# Side-chain swaps in a minibinder against a Clostridium perfringens protein

The target is the probable molybdenum cofactor guanylyltransferase from Clostridium perfringens.

Target sequence: MIKKSAAILAGGKSSRMNYRNKAFLKYEEDYFIERIIKALEDYEEIIIISNNPGEYKEFGLKVFKDIYPGQGPLSGIHSALNHIKNDYCLVVACDMPFINKDVVNYLGNIKEDYEILIPKFQERLQPLCAIYKKSCKDIMEKELINNSNKLIKTCFKFSMKVVEEFPFIEKVHKKEIKNFYNINTVDEYEDLIKKKEI

Starting binder sequence: MSKADRDRRRANQLIYQIIEILMGMMGIDPDGNEDTVFAIFDRLEKLNVPEVERLLAALKAAQ

The predicted pose of the binder on its target:
Amino acid sequence: MIKKSAAILAGGKSSRMNYRNKAFLKYEEDYFIERIIKALEDYEEIIIISNNPGEYKEFGLKVFKDIYPGQGPLSGIHSALNHIKNDYCLVVACDMPFINKDVVNYLGNIKEDYEILIPKFQERLQPLCAIYKKSCKDIMEKELINNSNKLIKTCFKFSMKVVEEFPFIEKVHKKEIKNFYNINTVDEYEDLIKKKEI
Amino acid sequence: MSKADRDRRRANQLIYQIIEILMGMMGIDPDGNEDTVFAIFDRLEKLNVPEVERLLAALKAAQ
Repeated sequence: MIKKSAAILAGGKSSRMNYRNKAFLKYEEDYFIERIIKALEDYEEIIIISNNPGEYKEFGLKVFKDIYPGQGPLSGIHSALNHIKNDYCLVVACDMPFINKDVVNYLGNIKEDYEILIPKFQERLQPLCAIYKKSCKDIMEKELINNSNKLIKTCFKFSMKVVEEFPFIEKVHKKEIKNFYNINTVDEYEDLIKKKEI
Repeated sequence: MSKADRDRRRANQLIYQIIEILMGMMGIDPDGNEDTVFAIFDRLEKLNVPEVERLLAALKAAQ
């Protein structure tokens, strides 16, 4: 059991694909959010951040709204950090249906000498599959009050630890590619389902 | 909050100012060009506060 919380950023406009909630798209019989919840099962606490909490009742998880809504993923992360019971929270976007238990457990077991732990994959930081210390909420709140809602810029106000190496991923190349794969468009989703047939 | 956390926060804030200056010289806005922001950060992330302060001062003087 990883003694950290996990928060799934779900619902709202930033989590939609042409007016569809990405959390409820399906791959291989499971909703995206079901796949994500399963990958997080070794975390001590899992919560959902959504401004439509009634949609998530069937999962038996606590659901919290944004405290300062309408400012993108920073709003969701801030809300998560205000509601978790642990000192650290893995934050995961709902558009990563291939999130891998081995990857998130690896991240959760890294030495806690950071305020933000951010994976770097294929030259891109992954702030929506990253661990945030609860104390980050205080500066994030000031940013939200001032309408300064750029997530990457805000992350530079903290000590960041970048994770570039995933030893097990080098040995399982196809899994490493999929972990951080976002499904953002109808074409991407259709390509995903079509690939299953072959 | 540990002293190491405060020092790392300070260094990162200064690094972001460096990123803004360098990208501004290239005519590139950090907003919407996060891959470039990270590429520069990757080269600077291990610098301590004095090292970052020296680099920032040199860049400002070169403007």

All structures and binding changes described here are computed predictions, not experimental observations.

## N12F

Would N12F be worth keeping for binding purposes?

Result: Yes, predicted binding improves greatly. In the binder's first helix, Asn12 rests against target Phe156 and hydrogen-bonds to the backbone of target Phe158. Phe12 gives up that bond but reaches both Phe156 and Met160 of the target, suggesting that this nonpolar patch prefers a ring to a small amide. This mutant becomes the template, the design on which further swaps are made.

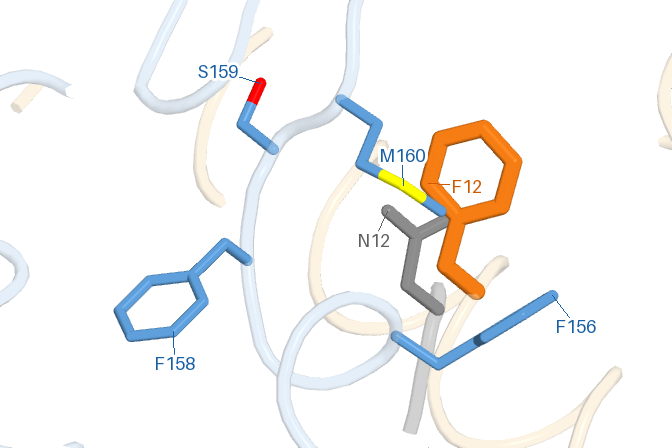
N12F is shown with the old side chain in gray, the new one in orange, and target residues including Phe156 and Met160 in blue. Dashes in these pictures mark polar contacts in a single prediction; the discussion ignores those that don't recur across predictions.

## D5Y

If the template acquires D5Y, which way does binding move?

Result: Probably nowhere; the prediction stays flat. Binder Asp5 only grazes target Asp113 and Ser159, whereas Tyr5 lies against both, along with target Tyr114 and Glu115. However, binder Phe12 and Ile19 lose contact with target Phe156, which may cancel the gain. The template is unchanged.

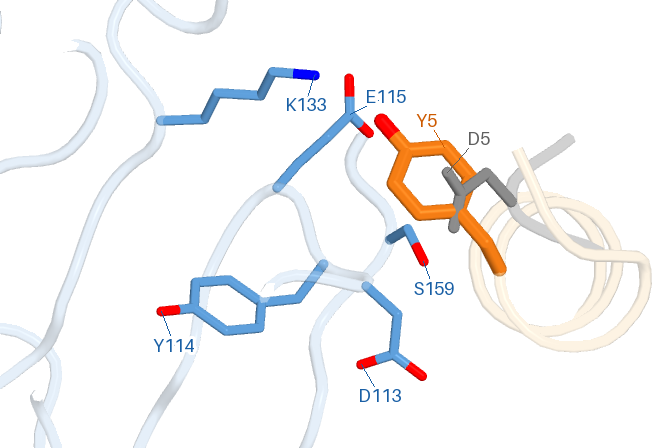
D5Y is shown with target Asp113, Tyr114, Glu115 and Ser159.

## R9Y/E45D

Does the binder bind better with R9Y/E45D?

Result: No, it is predicted to bind far worse. Binder Tyr9 still touches target Phe158 and Ser159 but cannot replace Arg9's salt bridge to target Glu115, and the binder shifts position. Binder Asp45, like Glu45, pairs with target Lys120. The lost bridge is the likelier cause, though the swaps are not separated. Neither is kept.

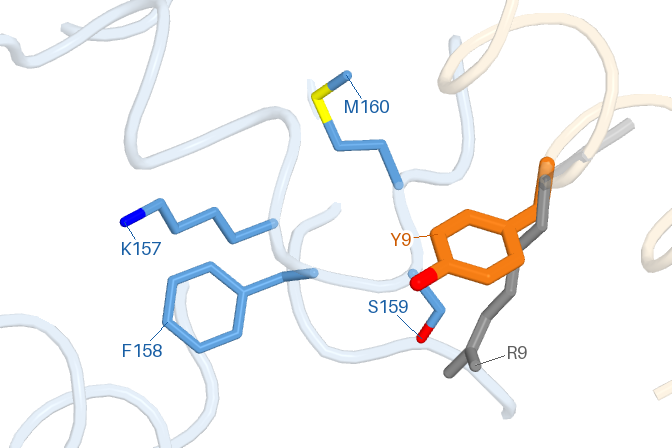
R9Y is shown near target Phe158 and Ser159, with the old binder laid onto the new pose.

## R8H

Is R8H deleterious to binding?

Result: Yes, it is predicted to be deleterious. Binder His8 preserves Arg8's packing and hydrogen bond with target Ser159 but loses the bond to the backbone of target Asp113. Histidine probably lacks the reach to serve both, and new contacts elsewhere do not compensate. Arg8 stays.

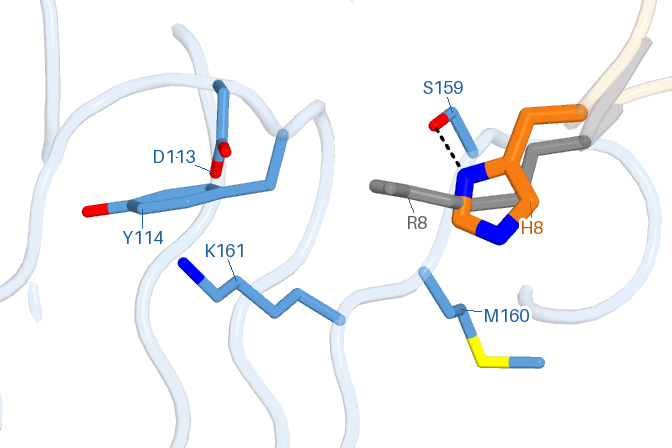
R8H is shown with target Asp113, Ser159 and Lys161.

## F12Y/I15L/Y16W

How would F12Y/I15L/Y16W change engagement with the target?

Result: It weakens modelled engagement. Binder Tyr12 still meets target Phe156 and Met160, and binder Trp16 still meets target Lys153 and Phe156. Binder Leu15 loses Ile15's faint touch on target Phe156, while binder Phe41 leaves target Val162. These modest changes single out no swap, and the template stands.

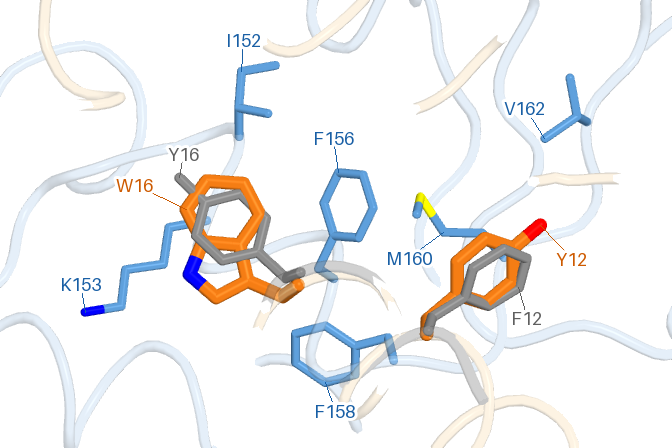
F12Y and Y16W are shown with target Lys153, Phe156 and Met160.

## F12Y/D42N

If F12Y/D42N were adopted, would it be worth keeping?

Result: Yes, predicted binding improves slightly. In the binder's second helix, Asp42 forms a salt bridge with target Lys120 but sits near the like charge of target Glu164. Neutral Asn42 hydrogen-bonds to target Lys120 and Glu123, plausibly keeping a polar grip without the repulsion. Binder Tyr12 retains target Met160 but loses Phe156. Neither swap can be credited alone, and both enter the template.

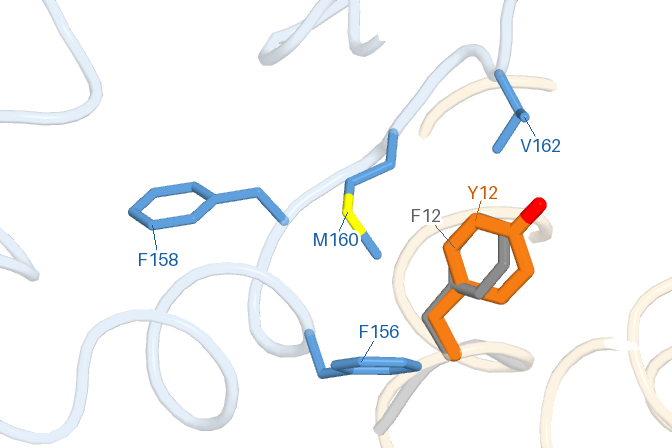
F12Y is shown with target Phe156, Met160 and Val162.

## D5E/D31E/N42Q

Suppose the template acquires D5E/D31E/N42Q: where does binding go?

Result: Sharply downward, the prediction says. Binder Glu5, like Asp5, only brushes the target. In the binder's loop, Glu31 touches target Lys150 without Asp31's salt bridge, and binder Gln42 bonds to target Lys120 but no longer to Glu123. Each swap adds one carbon, which may misalign the polar groups at 31 and 42. The mutant is dropped.

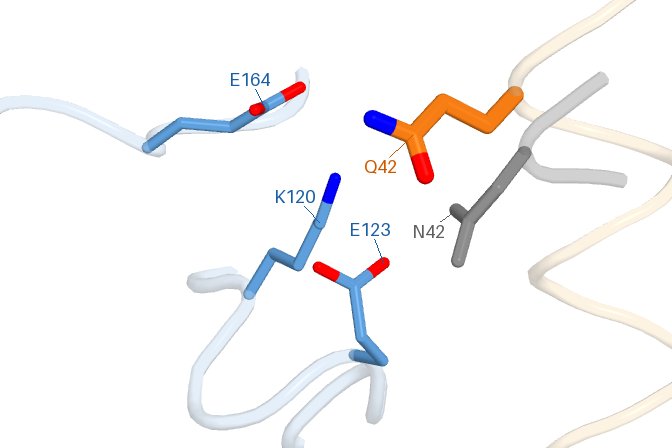
N42Q is shown with target Lys120, Glu123 and Glu164.

## D7E/Y12K/Y16W

Does D7E/Y12K/Y16W make the binder bind better?

Result: No, predicted binding is far worse. The mutant cannot be placed reliably, so its contacts are unknown. In the template, Asp7 has no lasting partner, Tyr12 rests on target Met160, and Tyr16 on target Lys153 and Phe156. A charged lysine on the nonpolar patch is a reasonable but unproven suspect. No swap is kept.

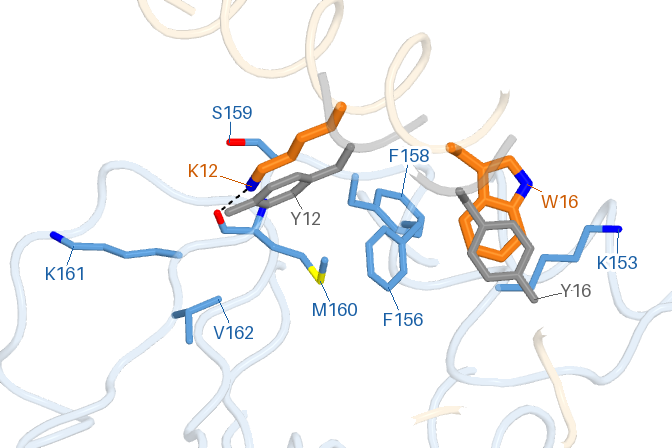
Y12K and Y16W are shown with target Lys153, Phe156 and Met160.

## D5A/G32E/R54A

Is D5A/G32E/R54A harmful to binding?

Result: No; it is predicted to be advantageous. Where binder Asp5 hardly engages, Ala5 nestles against target Asp113 and bonds through its backbone to target Ser159. The binder's N-terminus joins in, with Met1 touching target Ser159 and Ser2 hydrogen-bonding to target Asp113. Binder positions 32, in a loop, and 54, in the third helix, make no stable contact before or after. The contacts thus point to position 5, without proving it. All three swaps enter the template.

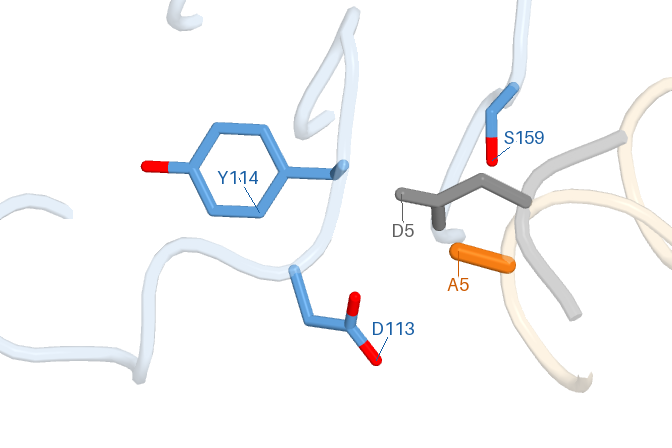
D5A is shown with target Asp113, Tyr114 and Ser159.

## F41M

What does F41M do to engagement with the target?

Result: It leaves computed engagement about the same. In the binder's second helix, Phe41 contacts target Leu125, Phe156 and Val162, and Met41 keeps all but Val162. A flexible hydrophobic side chain appears to be an adequate substitute for the ring. The template retains Phe41.

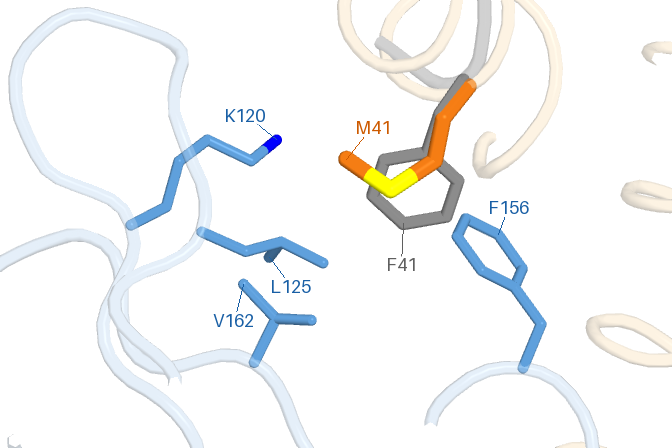
F41M is shown with target Leu125, Phe156 and Val162.

## A5D

Would A5D be worth adopting?

Result: No, predicted binding declines. Restored binder Asp5 only skims target Asp113, Tyr114 and Ser159. Binder Ser2 loses its bonds to target Asp113, and binder Met1 leaves target Ser159. This reversal isolates position 5 and supports a contribution from alanine, perhaps because it fits beside an acidic target residue without bringing a negative charge. Ala5 stays.

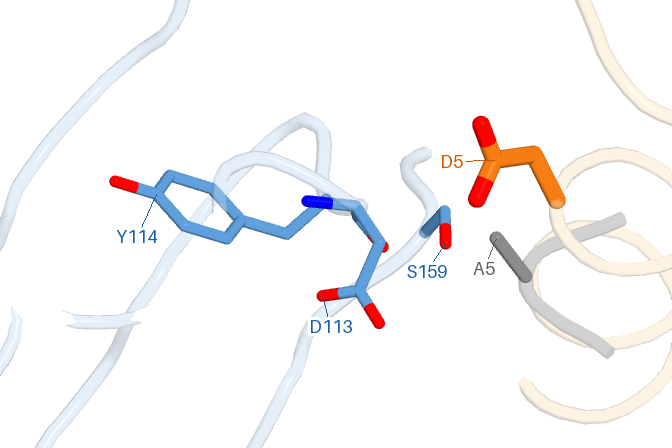
A5D is shown with target Asp113, Tyr114 and Ser159.

## A5S/L59A

In which direction would A5S/L59A move binding?

Result: Probably neither; predicted binding holds level. Binder Ser5 trades alanine's packing on target Asp113 for a side-chain hydrogen bond to target Ser159, so a small polar residue seems acceptable. Binder position 59, in the third helix, has no regular target partner as leucine or alanine. The template is unchanged.

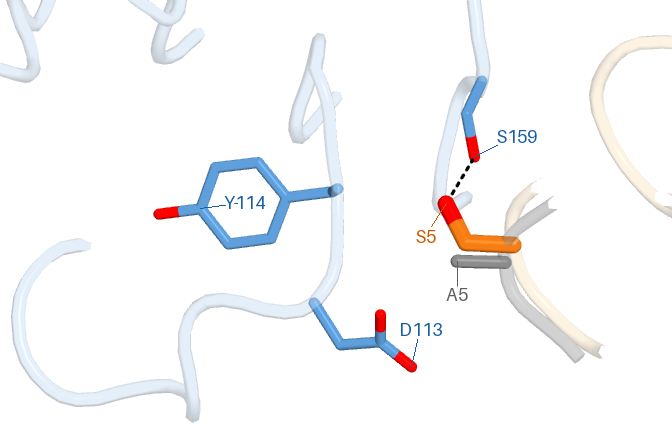
A5S is shown with target Asp113, Tyr114 and Ser159.

## S2H

Does the binder hold the target better with S2H?

Result: No, far worse in the prediction. Binder Ser2 hydrogen-bonds to target Asp113 through both backbone and side chain, while His2 finds no lasting contact. Binder Ala5 also lifts off target Asp113, and binder Arg8 off target Lys161. Serine's small hydroxyl may pin down this end of the binder in a way the ring cannot. Ser2 stays.

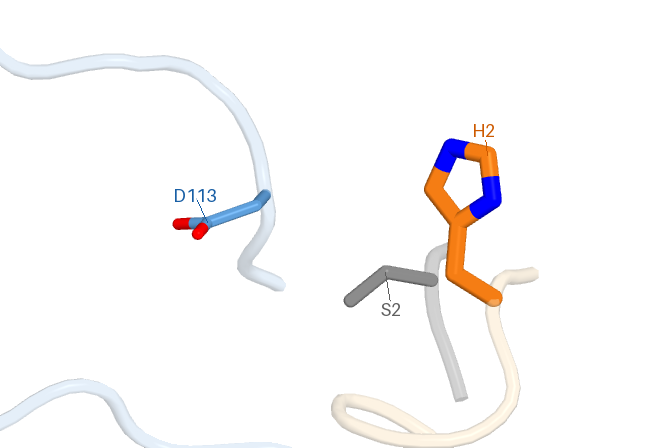
S2H is shown with target Asp113.

## M23Q/E32D

Is M23Q/E32D deleterious to binding?

Result: Yes, the predicted loss is large. Neither binder position, 23 in the first helix or 32 in the loop, consistently touches the target before or after. Binder Arg8 loses its bond to target Ser159 and its contact with target Lys161, but the contacts do not explain how the swaps cause this decline. Neither is kept.

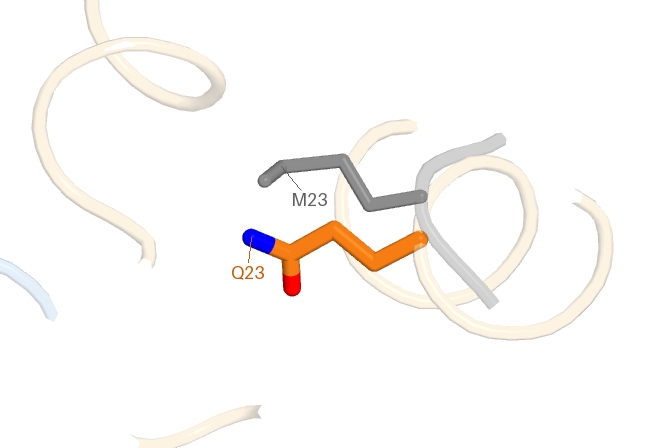
M23Q is shown with no target residue close enough to be drawn.

## A5S/Y16W

How would A5S/Y16W alter engagement?

Result: Modelled engagement is essentially unchanged. Binder Ser5 replaces alanine's packing with hydrogen bonds to target Ser159 and the backbone of target Asp113, while binder Ser2 lets go of that aspartate. Binder Trp16 covers target Lys153 and Phe156 as Tyr16 does, suggesting that either ring serves. The template stands.

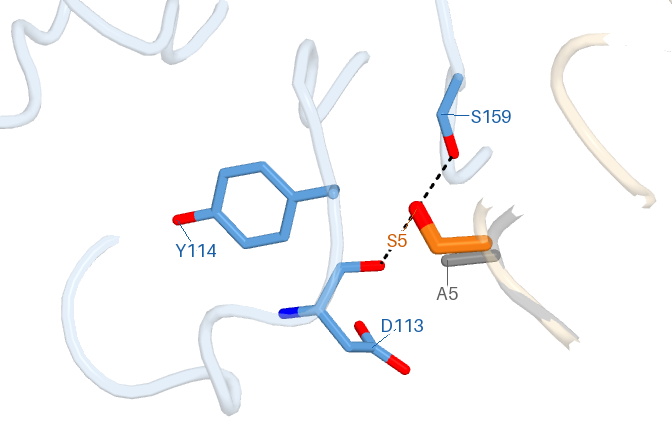
A5S is shown beside target Asp113, Tyr114 and Ser159.

## A5V

Is A5V worth keeping for binding purposes?

Result: Not especially; predicted binding barely changes. Binder Val5 repeats alanine's packing on target Asp113 and backbone bond to target Ser159. Binder Ser2 loses its hydrogen bonds, possibly offset by gains such as binder Ile19 meeting target Phe156. The template keeps Ala5.

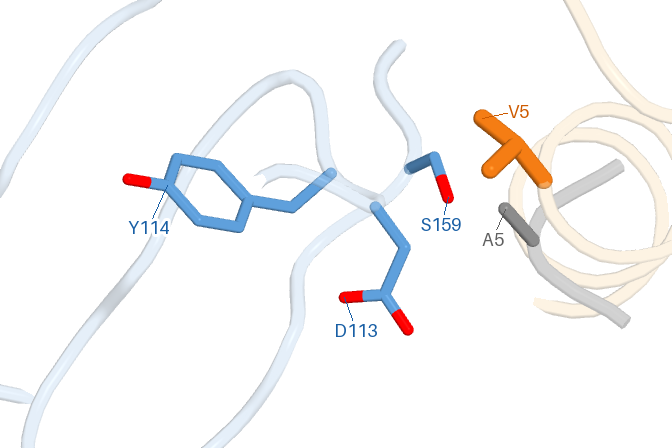
A5V is shown with target Asp113, Tyr114 and Ser159.

## F38R/N42K

If the template takes on F38R/N42K, which way does binding move?

Result: Steeply downward, by prediction, with no trustworthy placement of the mutant. In the template, Phe38 lies against target Arg124, Leu125 and Ile152, and Asn42 bonds to target Lys120 and Glu123. Both swaps would put positive charge near basic target residues, and one also removes a hydrophobic ring. Either could be responsible, and neither is kept.

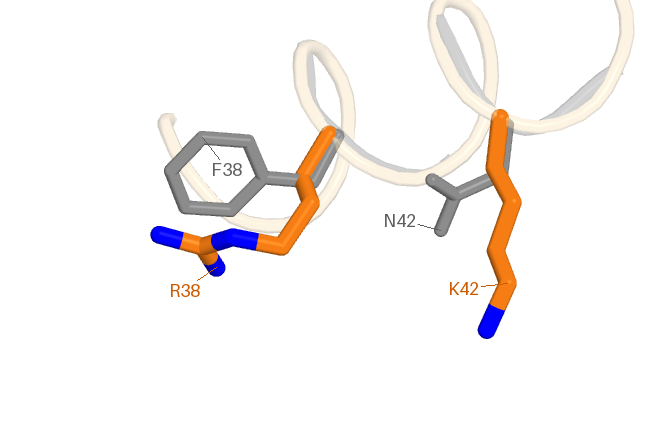
F38R and N42K are shown with the old binder laid onto the new pose and no target residue near enough to be drawn.

## Y12F/E45Y

Does the binder bind better with Y12F/E45Y?

Result: No, predicted binding is about the same. Binder Phe12 keeps target Met160 and adds Val162. Binder Tyr45 gives up Glu45's salt bridge to target Lys120 and its like-charge approach to target Glu164, instead hydrogen-bonding to both and leaning on target Val162 and Glu164. Contacts lost by binder Met1, Ser2 and Arg8 may balance any gain. The template is unchanged.

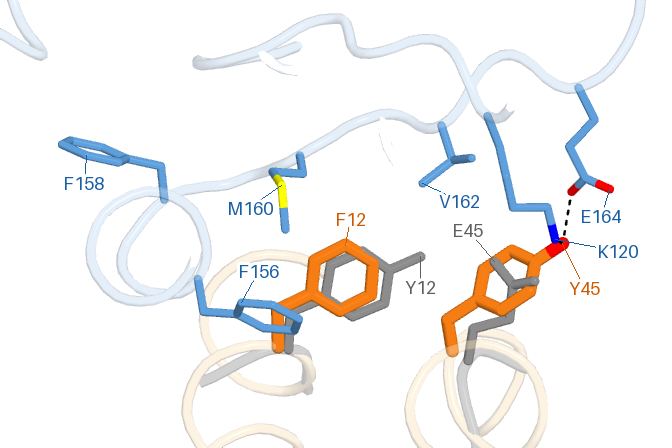
E45Y and Y12F are shown with target Lys120, Met160, Val162 and Glu164.

## The best design

The best design of the series carries D5A/N12Y/G32E/D42N/R54A and is predicted to bind far better than the start, with a confidently modelled interface.

Final sequence: MSKAARDRRRAYQLIYQIIEILMGMMGIDPDENEDTVFAIFNRLEKLNVPEVEALLAALKAAQ

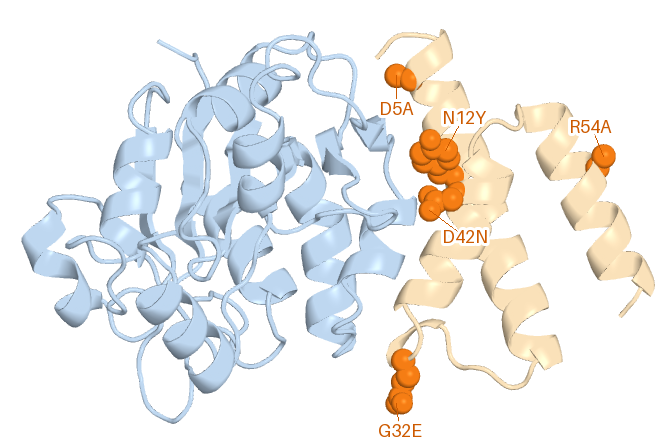
The whole final complex is shown with the target in pale blue, the binder in pale orange, and side chains that differ from the start as orange spheres.

## What this target wants from a binder

The predictions favor a hydrophobic center. An aromatic ring at binder position 12 covers target Met160, and tyrosine or tryptophan at 16 lies on target Lys153 and Phe156. From the binder's second helix, Phe38 and either phenylalanine or methionine at 41 cover the area around target Leu125.

Near target Asp113 and Ser159, they favor binder Ser2, the long reach of Arg8, and a small uncharged residue at 5. Alanine, serine and valine fare similarly there, while aspartate is worse and bulky tyrosine is no better than aspartate.

Around the rim, the favored design pairs binder Arg9 with target Glu115, binder Asp31 with target Lys150, and binder Asn42 with target Lys120 and Glu123, although the evidence for these comes from combined swaps.

Combined swaps likewise caution against positive charge at binder positions 12, 38 and 42, and against lengthening the side chains at 31 and 42. Positions outside the interface are not automatically safe to change, and added contacts do not necessarily improve predicted binding.